User: What is the target, and where on it does the binder sit?

Expert: It is a DNA polymerase beta domain protein region from Clostridia, possibly a single domain of a larger protein. The site spans an acidic helix, a neighboring strand and nearby loops, with exposed hydrophobic side chains among the charges.

User: Here is the target sequence: MSDIKLENYQDIINKVVEELKGLYGDKLRKIVLYGSYAKGTQNEESDIDIAVLVDEDEQVLKDYENKLDEIISEIGYRSFKLISIVDISYQRYMQYKEILPYYKNIENEGIVLYE

And here is the starting design, a 64-residue minibinder: NVDNVELSKEEEAELERMEEIFFARAEKKAKRSGGFPDLDKMRRRIRKMFKKLRKKMKKELANQ

Predicted structure:
Amino acid sequence: MSDIKLENYQDIINKVVEELKGLYGDKLRKIVLYGSYAKGTQNEESDIDIAVLVDEDEQVLKDYENKLDEIISEIGYRSFKLISIVDISYQRYMQYKEILPYYKNIENEGIVLYE
Amino acid sequence: NVDNVELSKEEEAELERMEEIFFARAEKKAKRSGGFPDLDKMRRRIRKMFKKLRKKMKKELANQ
Repeated sequence: MSDIKLENYQDIINKVVEELKGLYGDKLRKIVLYGSYAKGTQNEESDIDIAVLVDEDEQVLKDYENKLDEIISEIGYRSFKLISIVDISYQRYMQYKEILPYYKNIENEGIVLYE
Repeated sequence: NVDNVELSKEEEAELERMEEIFFARAEKKAKRSGGFPDLDKMRRRIRKMFKKLRKKMKKELANQ
């Protein structure tokens, strides 16, 4: 194992927020931490679960995928963590946040990192 | 030049073992979550992560 240059959780989160703001620009509506890190039940092997709510149609989100992959892999390699980011259409999230189990989980457990 | 440097057999084996651990975690997560995040996306991202790691290790060897 070579190295981990992002030294702590807060540095990782700060970098994620910075990169996502650069990627989505004025279409970015919200960034939400969920999963074990949001619940405080994480261990050394836990990935970091992020939902990013974007003011784009779901089909348009595919256009961001290559750059999102690059952000995730760059931060992941430097931190030796799997950064699990899912971009979601903001309108679809708001429509289904009380219906779809995955969105309900984000809504119920999530900690807002950026709005 | 990192493009001309090869990792040792032992180094490559260790990277493959670590990458497999990450794949196993992604598979377990996808199974428990009903397919979120998408397993194919997680695997693609893991592969890219380890490609970057390999490149970094080669760069360090080239600088010796």

How do they meet?

Expert: The binder's first helix reaches target Phe80, Leu82 and an acidic patch of Glu45, Asp47 and Asp49. The loop after it touches target Val86 and Tyr102, and its second helix follows the target helix from Glu65 to Tyr77. Every structure here, and every gain, loss or tie, is computed rather than measured. Each step is compared with the template, meaning the best design so far.

User: What does R44Y + K48N do?

Expert: It is predicted to weaken binding sharply. In the second helix, binder Arg44 gives up salt bridges to target Glu65 and Asp69, and Lys48 its bridge to Glu70. Binder Lys41 picks up Glu65, apparently too little compensation, though neither edit is tested alone.

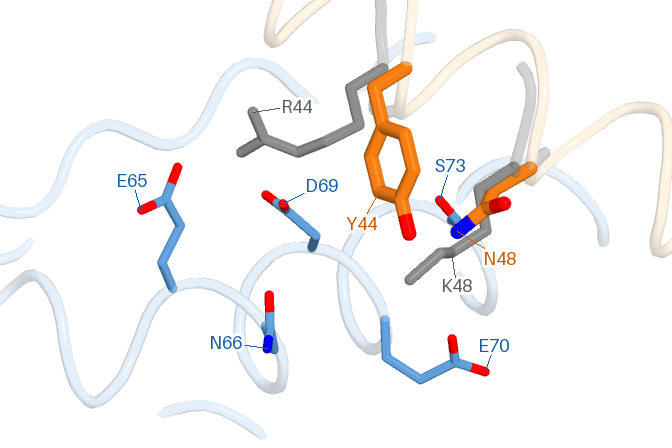
R44Y + K48N near target Glu65, Asp69 and Glu70, with old side chains gray, new ones orange and target residues blue. Dashes in these pictures mark polar contacts in a single prediction; the text counts only contacts that most of the models share.

User: And R45G?

Expert: Predicted binding weakens greatly, and no reliable pose emerges. In the template, binder Arg45 pairs with target Asp69, rests on Ile72 and hydrogen-bonds to the Ile85 backbone. Glycine has no side chain for these jobs and may also loosen the second helix.

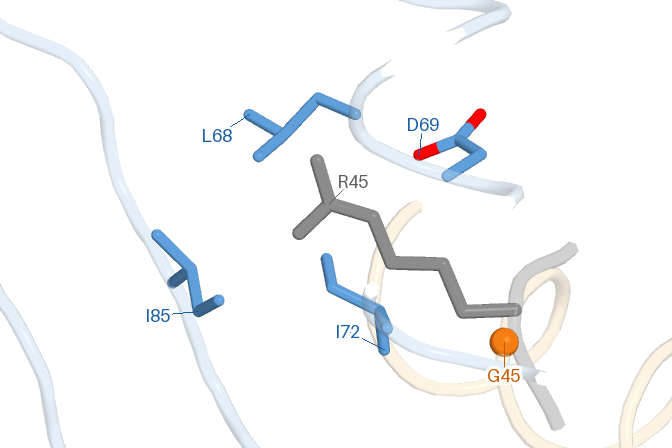
R45G beside target Asp69, Ile72 and Ile85.

User: What about R45N?

Expert: This edit is predicted to strengthen binding and enters the template. Binder Asn45 hydrogen-bonds to target Asp69 and still touches Ile72, while binder Lys41 takes over the bond to the Ile85 backbone. A compact polar residue may keep the useful contacts while making room for that lysine.

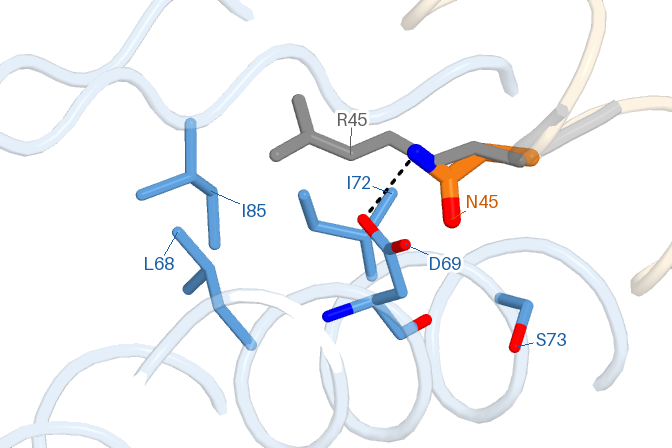
R45N beside target Asp69, Ile72 and Ile85.

User: How does F36V + K52Y fare?

Expert: The pair is predicted to weaken binding. Binder Val36 still touches target Tyr102, but Tyr52 trades lysine's salt bridges with Glu70 and Glu74 for a hydrogen bond to Glu70. Binder Lys41 also leaves the target backbone, and binder Glu60 approaches the like-charged target Asp3. Any of these could contribute.

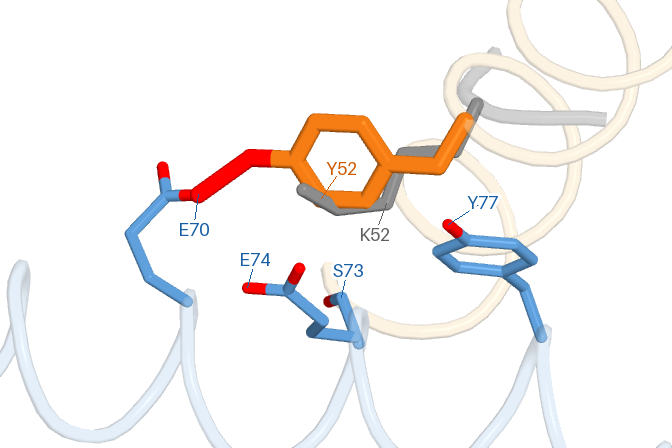
K52Y among target Glu70, Ser73, Glu74 and Tyr77.

User: What happens with K52R + K56R?

Expert: Binding is predicted to weaken. Binder Arg52 keeps both salt bridges and adds a hydrogen bond to target Ser73, while Arg56 still lies against Tyr77. The contacts do not explain the decline.

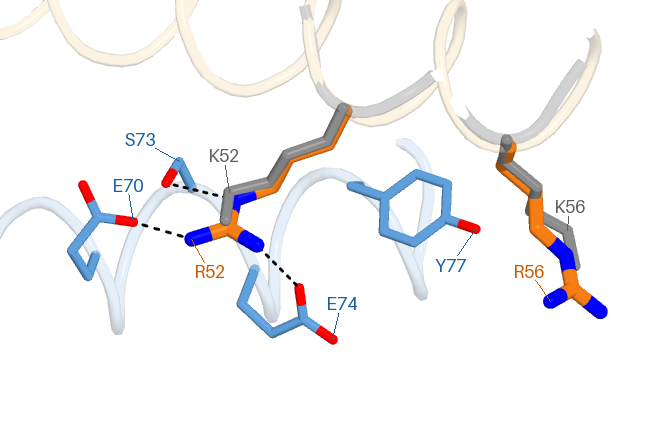
K52R + K56R near target Glu70, Ser73, Glu74 and Tyr77.

User: And P37A + K52P?

Expert: Together they are predicted to weaken binding severely, leaving the pose uncertain. The binder loses the loop proline that touches target Ser84 and Val86, and the lysine that pairs with Glu70 and Glu74. A proline within the second helix probably also disrupts its backbone hydrogen bonds.

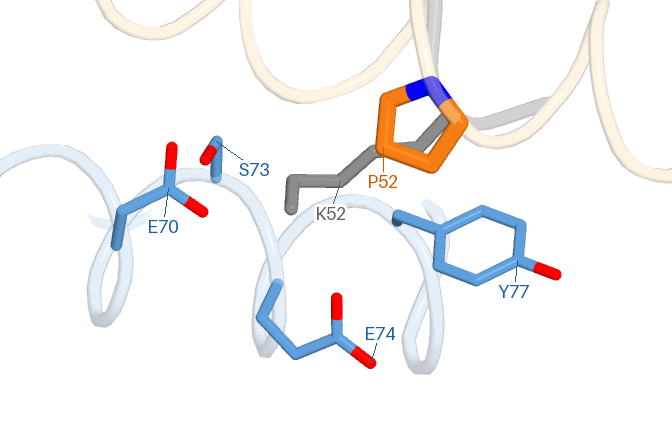
K52P overlaid on the template's pose, near target Glu70, Glu74 and Tyr77.

User: What comes of K41W + K48H?

Expert: Much weaker binding is predicted. Binder Trp41 lies against target Ile72 and Ser84 but drops the bond to the Ile85 backbone. His48 bonds to target Ser73 without reaching Glu70, and binder Asn45 loses Asp69. The bulky indole may disturb this polar network.

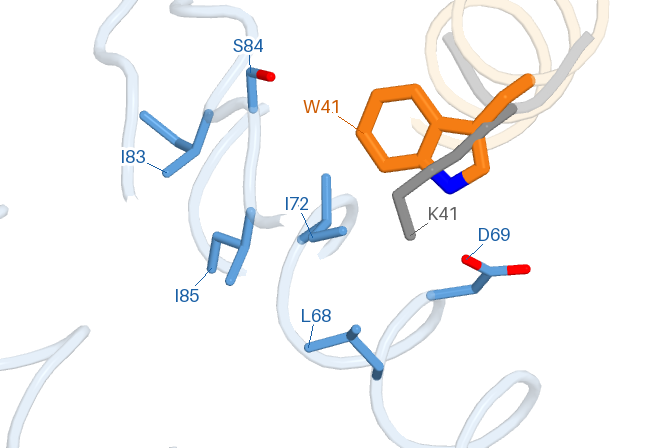
K41W near target Ile72, Ser84 and Ile85.

User: How about F22Y + K41Q?

Expert: This is predicted to weaken binding substantially. In the first helix, binder Tyr22 bonds to the backbone of target Phe80 but loses Lys81, and binder Leu53 replaces Phe50 against Phe80. Binder Gln41 only grazes target Ile85. Losing that backbone bond again is a plausible cost, though the edits cannot be separated.

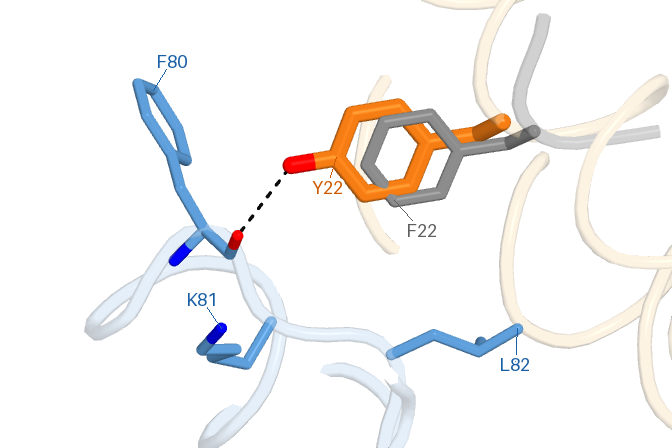
F22Y beside target Phe80, Lys81 and Leu82.

User: What does P37T do?

Expert: Predicted binding is essentially unchanged, and the template stays. Binder Pro37 touches target Ser84 and Val86, whereas threonine makes no lasting contact. Those contacts seem dispensable, which points to K52P as the likelier problem in the earlier pair.

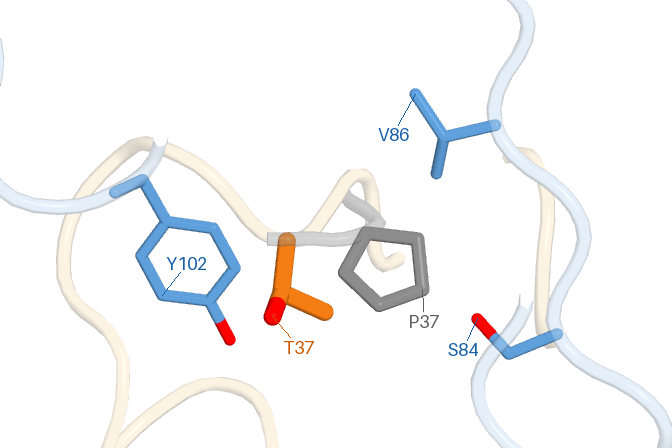
P37T near target Ser84, Val86 and Tyr102.

User: And F36I + K56Q?

Expert: The pair is predicted to strengthen binding, so both join the template. Binder Ile36 keeps target Tyr102 and adds Val86, perhaps because its branched shape fits between them. Gln56 stays against target Tyr77 and gains a hydrogen bond to Ser2. Either edit could be responsible.

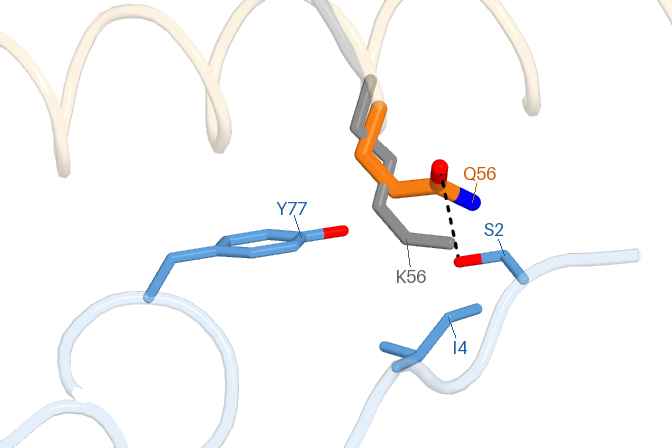
K56Q with target Ser2, Ile4 and Tyr77.

User: What is the effect of R25Y + K29E?

Expert: It is predicted to weaken binding drastically, with no dependable pose. In the template's first helix, Arg25 lies against target Glu45, and Lys29 pairs with Asp47 and Asp49. Removing both positive charges and aiming a glutamate at this acidic patch probably turns attraction into repulsion.

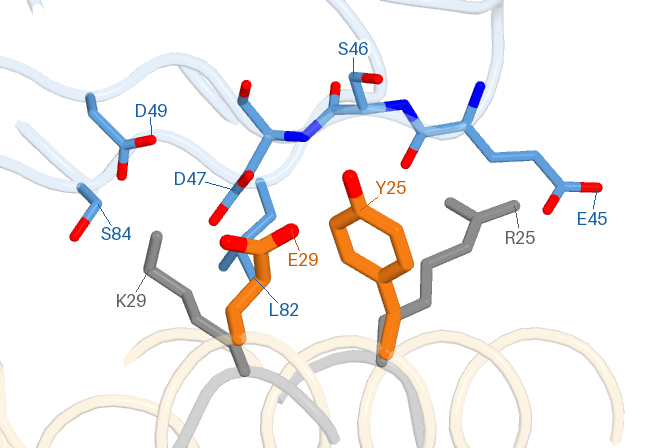
R25Y + K29E overlaid on the template's pose, near target Glu45, Asp47 and Asp49.

User: What about N4D?

Expert: It makes no real difference to predicted binding and is not kept. Binder position 4 lies in the N-terminal loop, where neither residue holds a contact with the target.

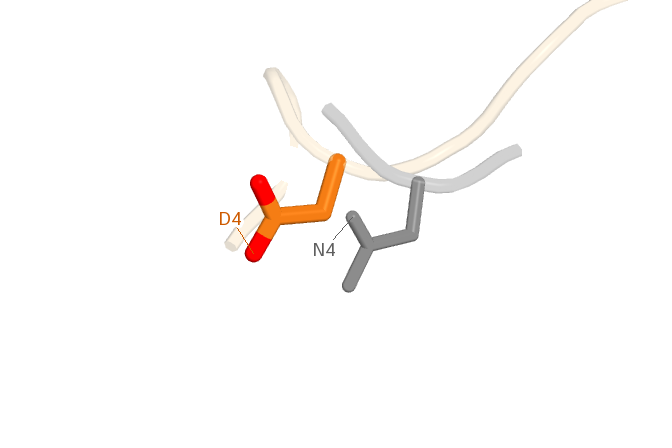
N4D, with no target residue close enough to draw.

User: How does D38S + K48L turn out?

Expert: Binding is predicted to strengthen, and this becomes the template. Binder Leu48 keeps contact with target Asp69 but gives up Ser73 and the Glu70 salt bridge, so that bridge is not essential. Binder Lys41 gains a bridge to Asp69, and Met42 reaches target Leu82. Binder position 38, in the loop, has no stable contact either way, though shedding its negative charge may help near an acidic surface. The credit cannot be divided.

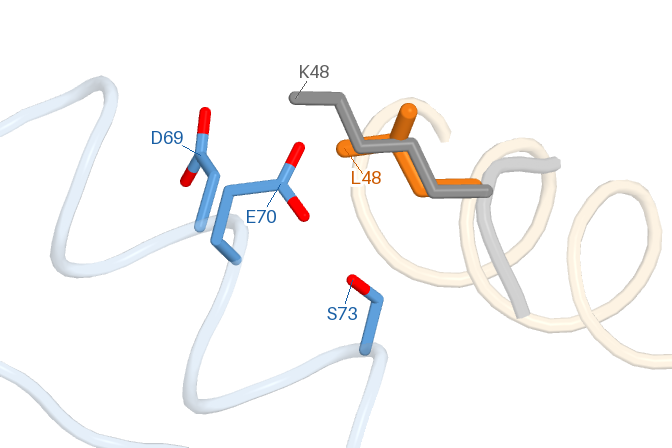
K48L beside target Asp69, Glu70 and Ser73.

User: And M18Q + E20Q?

Expert: Predicted binding holds about level, so the template stands. In the first helix, binder Gln18 rests on target Phe80 as methionine does, and position 20 makes no regular contact before or after.

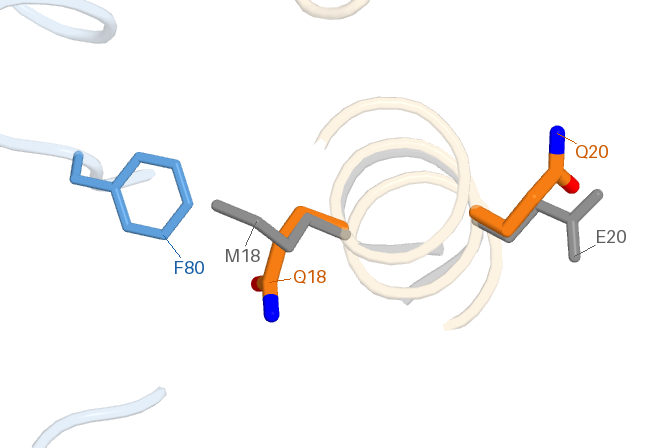
M18Q + E20Q, with target Phe80.

User: What does N45K do?

Expert: It is predicted to weaken binding markedly. Binder Lys45 forms a salt bridge with target Asp69 and keeps Ile72, but binder Lys41 loses both Asp69 and the Ile85 backbone, and Ile36 loses target Val86. Like the original arginine, a long cation here seems to compete with Lys41.

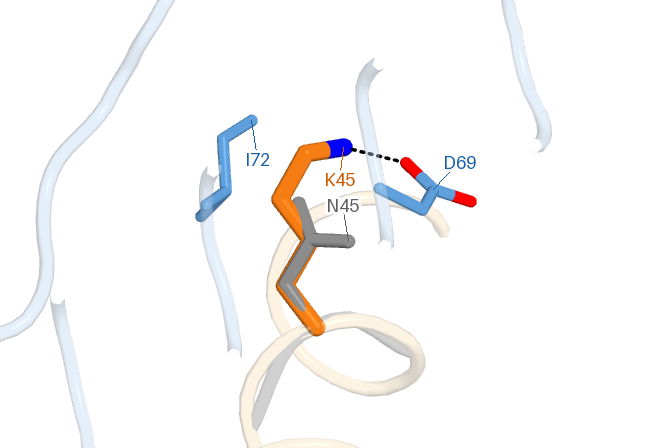
N45K beside target Asp69 and Ile72.

User: How about F22T + F50Y?

Expert: Weaker binding is predicted. Binder Phe22 covers target Phe80, Lys81 and Leu82, and the small threonine holds none of them. In the second helix, Tyr50 only brushes Phe80, and Met42 leaves Leu82. The hydrophobic patch is probably less well buried.

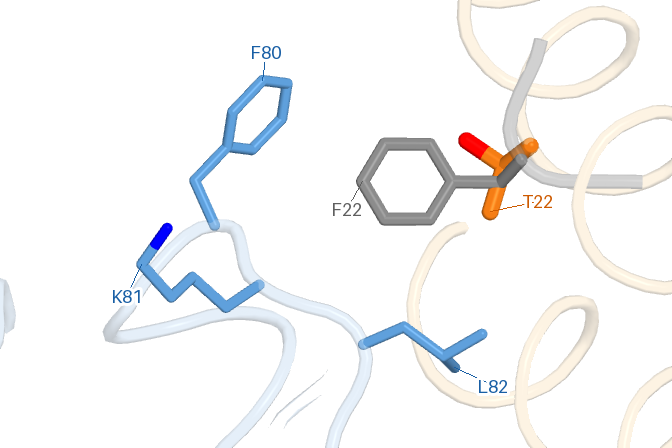
F22T beside target Phe80, Lys81 and Leu82.

User: What happens with K29M + K59R?

Expert: These are predicted to weaken binding. Binder Met29 still touches target Asp47 but cannot form salt bridges with it or Asp49. Binder Lys41 also loses the target backbone, and Met42 loses Leu82. Since binder position 59 has no persistent contact either way, the missing charge at 29 is the likelier cause.

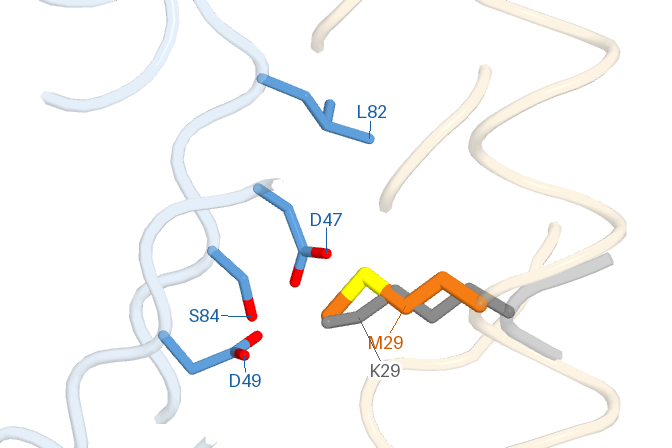
K29M near target Asp47 and Asp49.

User: And L48Y + M49E?

Expert: A large weakening of binding is predicted, with no trustworthy pose. In the template, binder Leu48 touches target Asp69, and Met49 nestles against Gly76, Tyr77 and Phe80. Burying a glutamate in that nonpolar spot is probably costly, though the larger tyrosine may contribute.

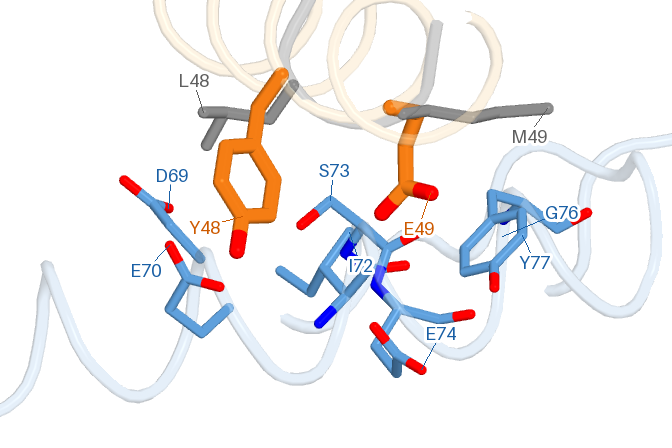
L48Y + M49E overlaid on the template's pose, near target Asp69, Gly76 and Tyr77.

User: What about M18Q + I46V?

Expert: Predicted binding stays much the same, and neither edit is kept. Binder Gln18 again rests on target Phe80, while Val46 in the second helix, like isoleucine, only skims Leu82.

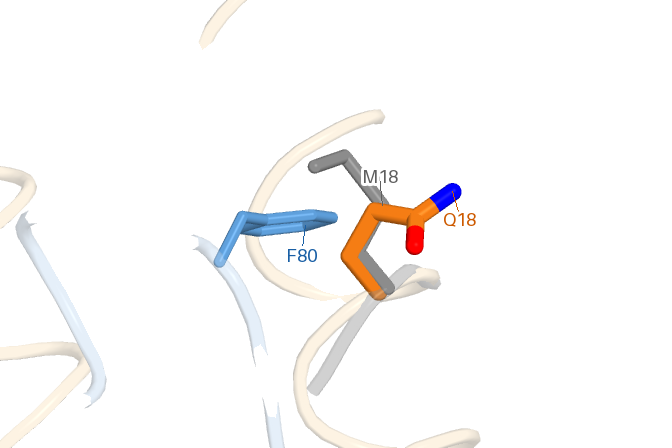
M18Q beside target Phe80.

User: Which design comes out best overall?

Expert: The one carrying F36I + D38S + R45N + K48L + K56Q. It is predicted to bind far more strongly than the start, with a confidently modelled interface.

Its sequence is: NVDNVELSKEEEAELERMEEIFFARAEKKAKRSGGIPSLDKMRRNIRLMFKKLRKQMKKELANQ

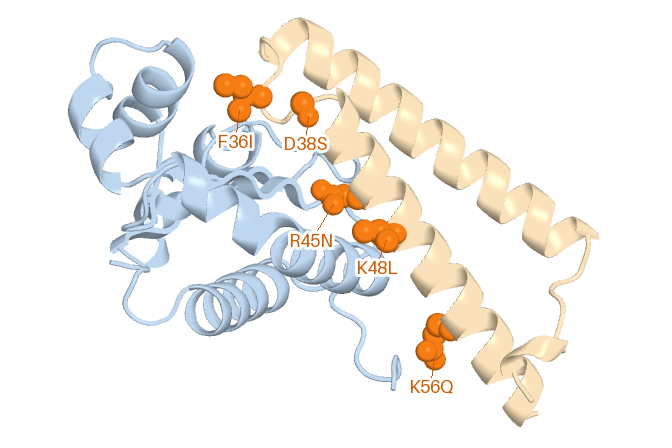
The final complex, with the target pale blue, the binder pale orange and side chains that differ from the start as orange spheres.

User: So what does this target want from a binder?

Expert: The predictions favor positive charges at specific acidic spots: binder Arg25 and Lys29 at target Glu45, Asp47 and Asp49, binder Arg44 at Glu65 and Asp69, and binder Lys52 at Glu70 and Glu74. Binder Lys41 does well when it reaches both target Asp69 and the Ile85 backbone, with a compact, polar Asn45 beside it.

They also favor hydrophobic cover, with binder Phe22, Met42, Met49, Phe50 and Leu53 over target Tyr77, Phe80 and Leu82, and binder Ile36 against Val86 and Tyr102. Ser38, Leu48 and Gln56 belong to favored pairs, while binder positions 4, 18, 20, 37 and 46 tolerate the changes tried in the level steps.

The predictions argue against glycine or long cations at binder position 45. With less certainty, because those edits come in pairs, they also disfavor acids at 29 or 49, a small residue at 22, replacing Lys41 and putting proline in the second helix.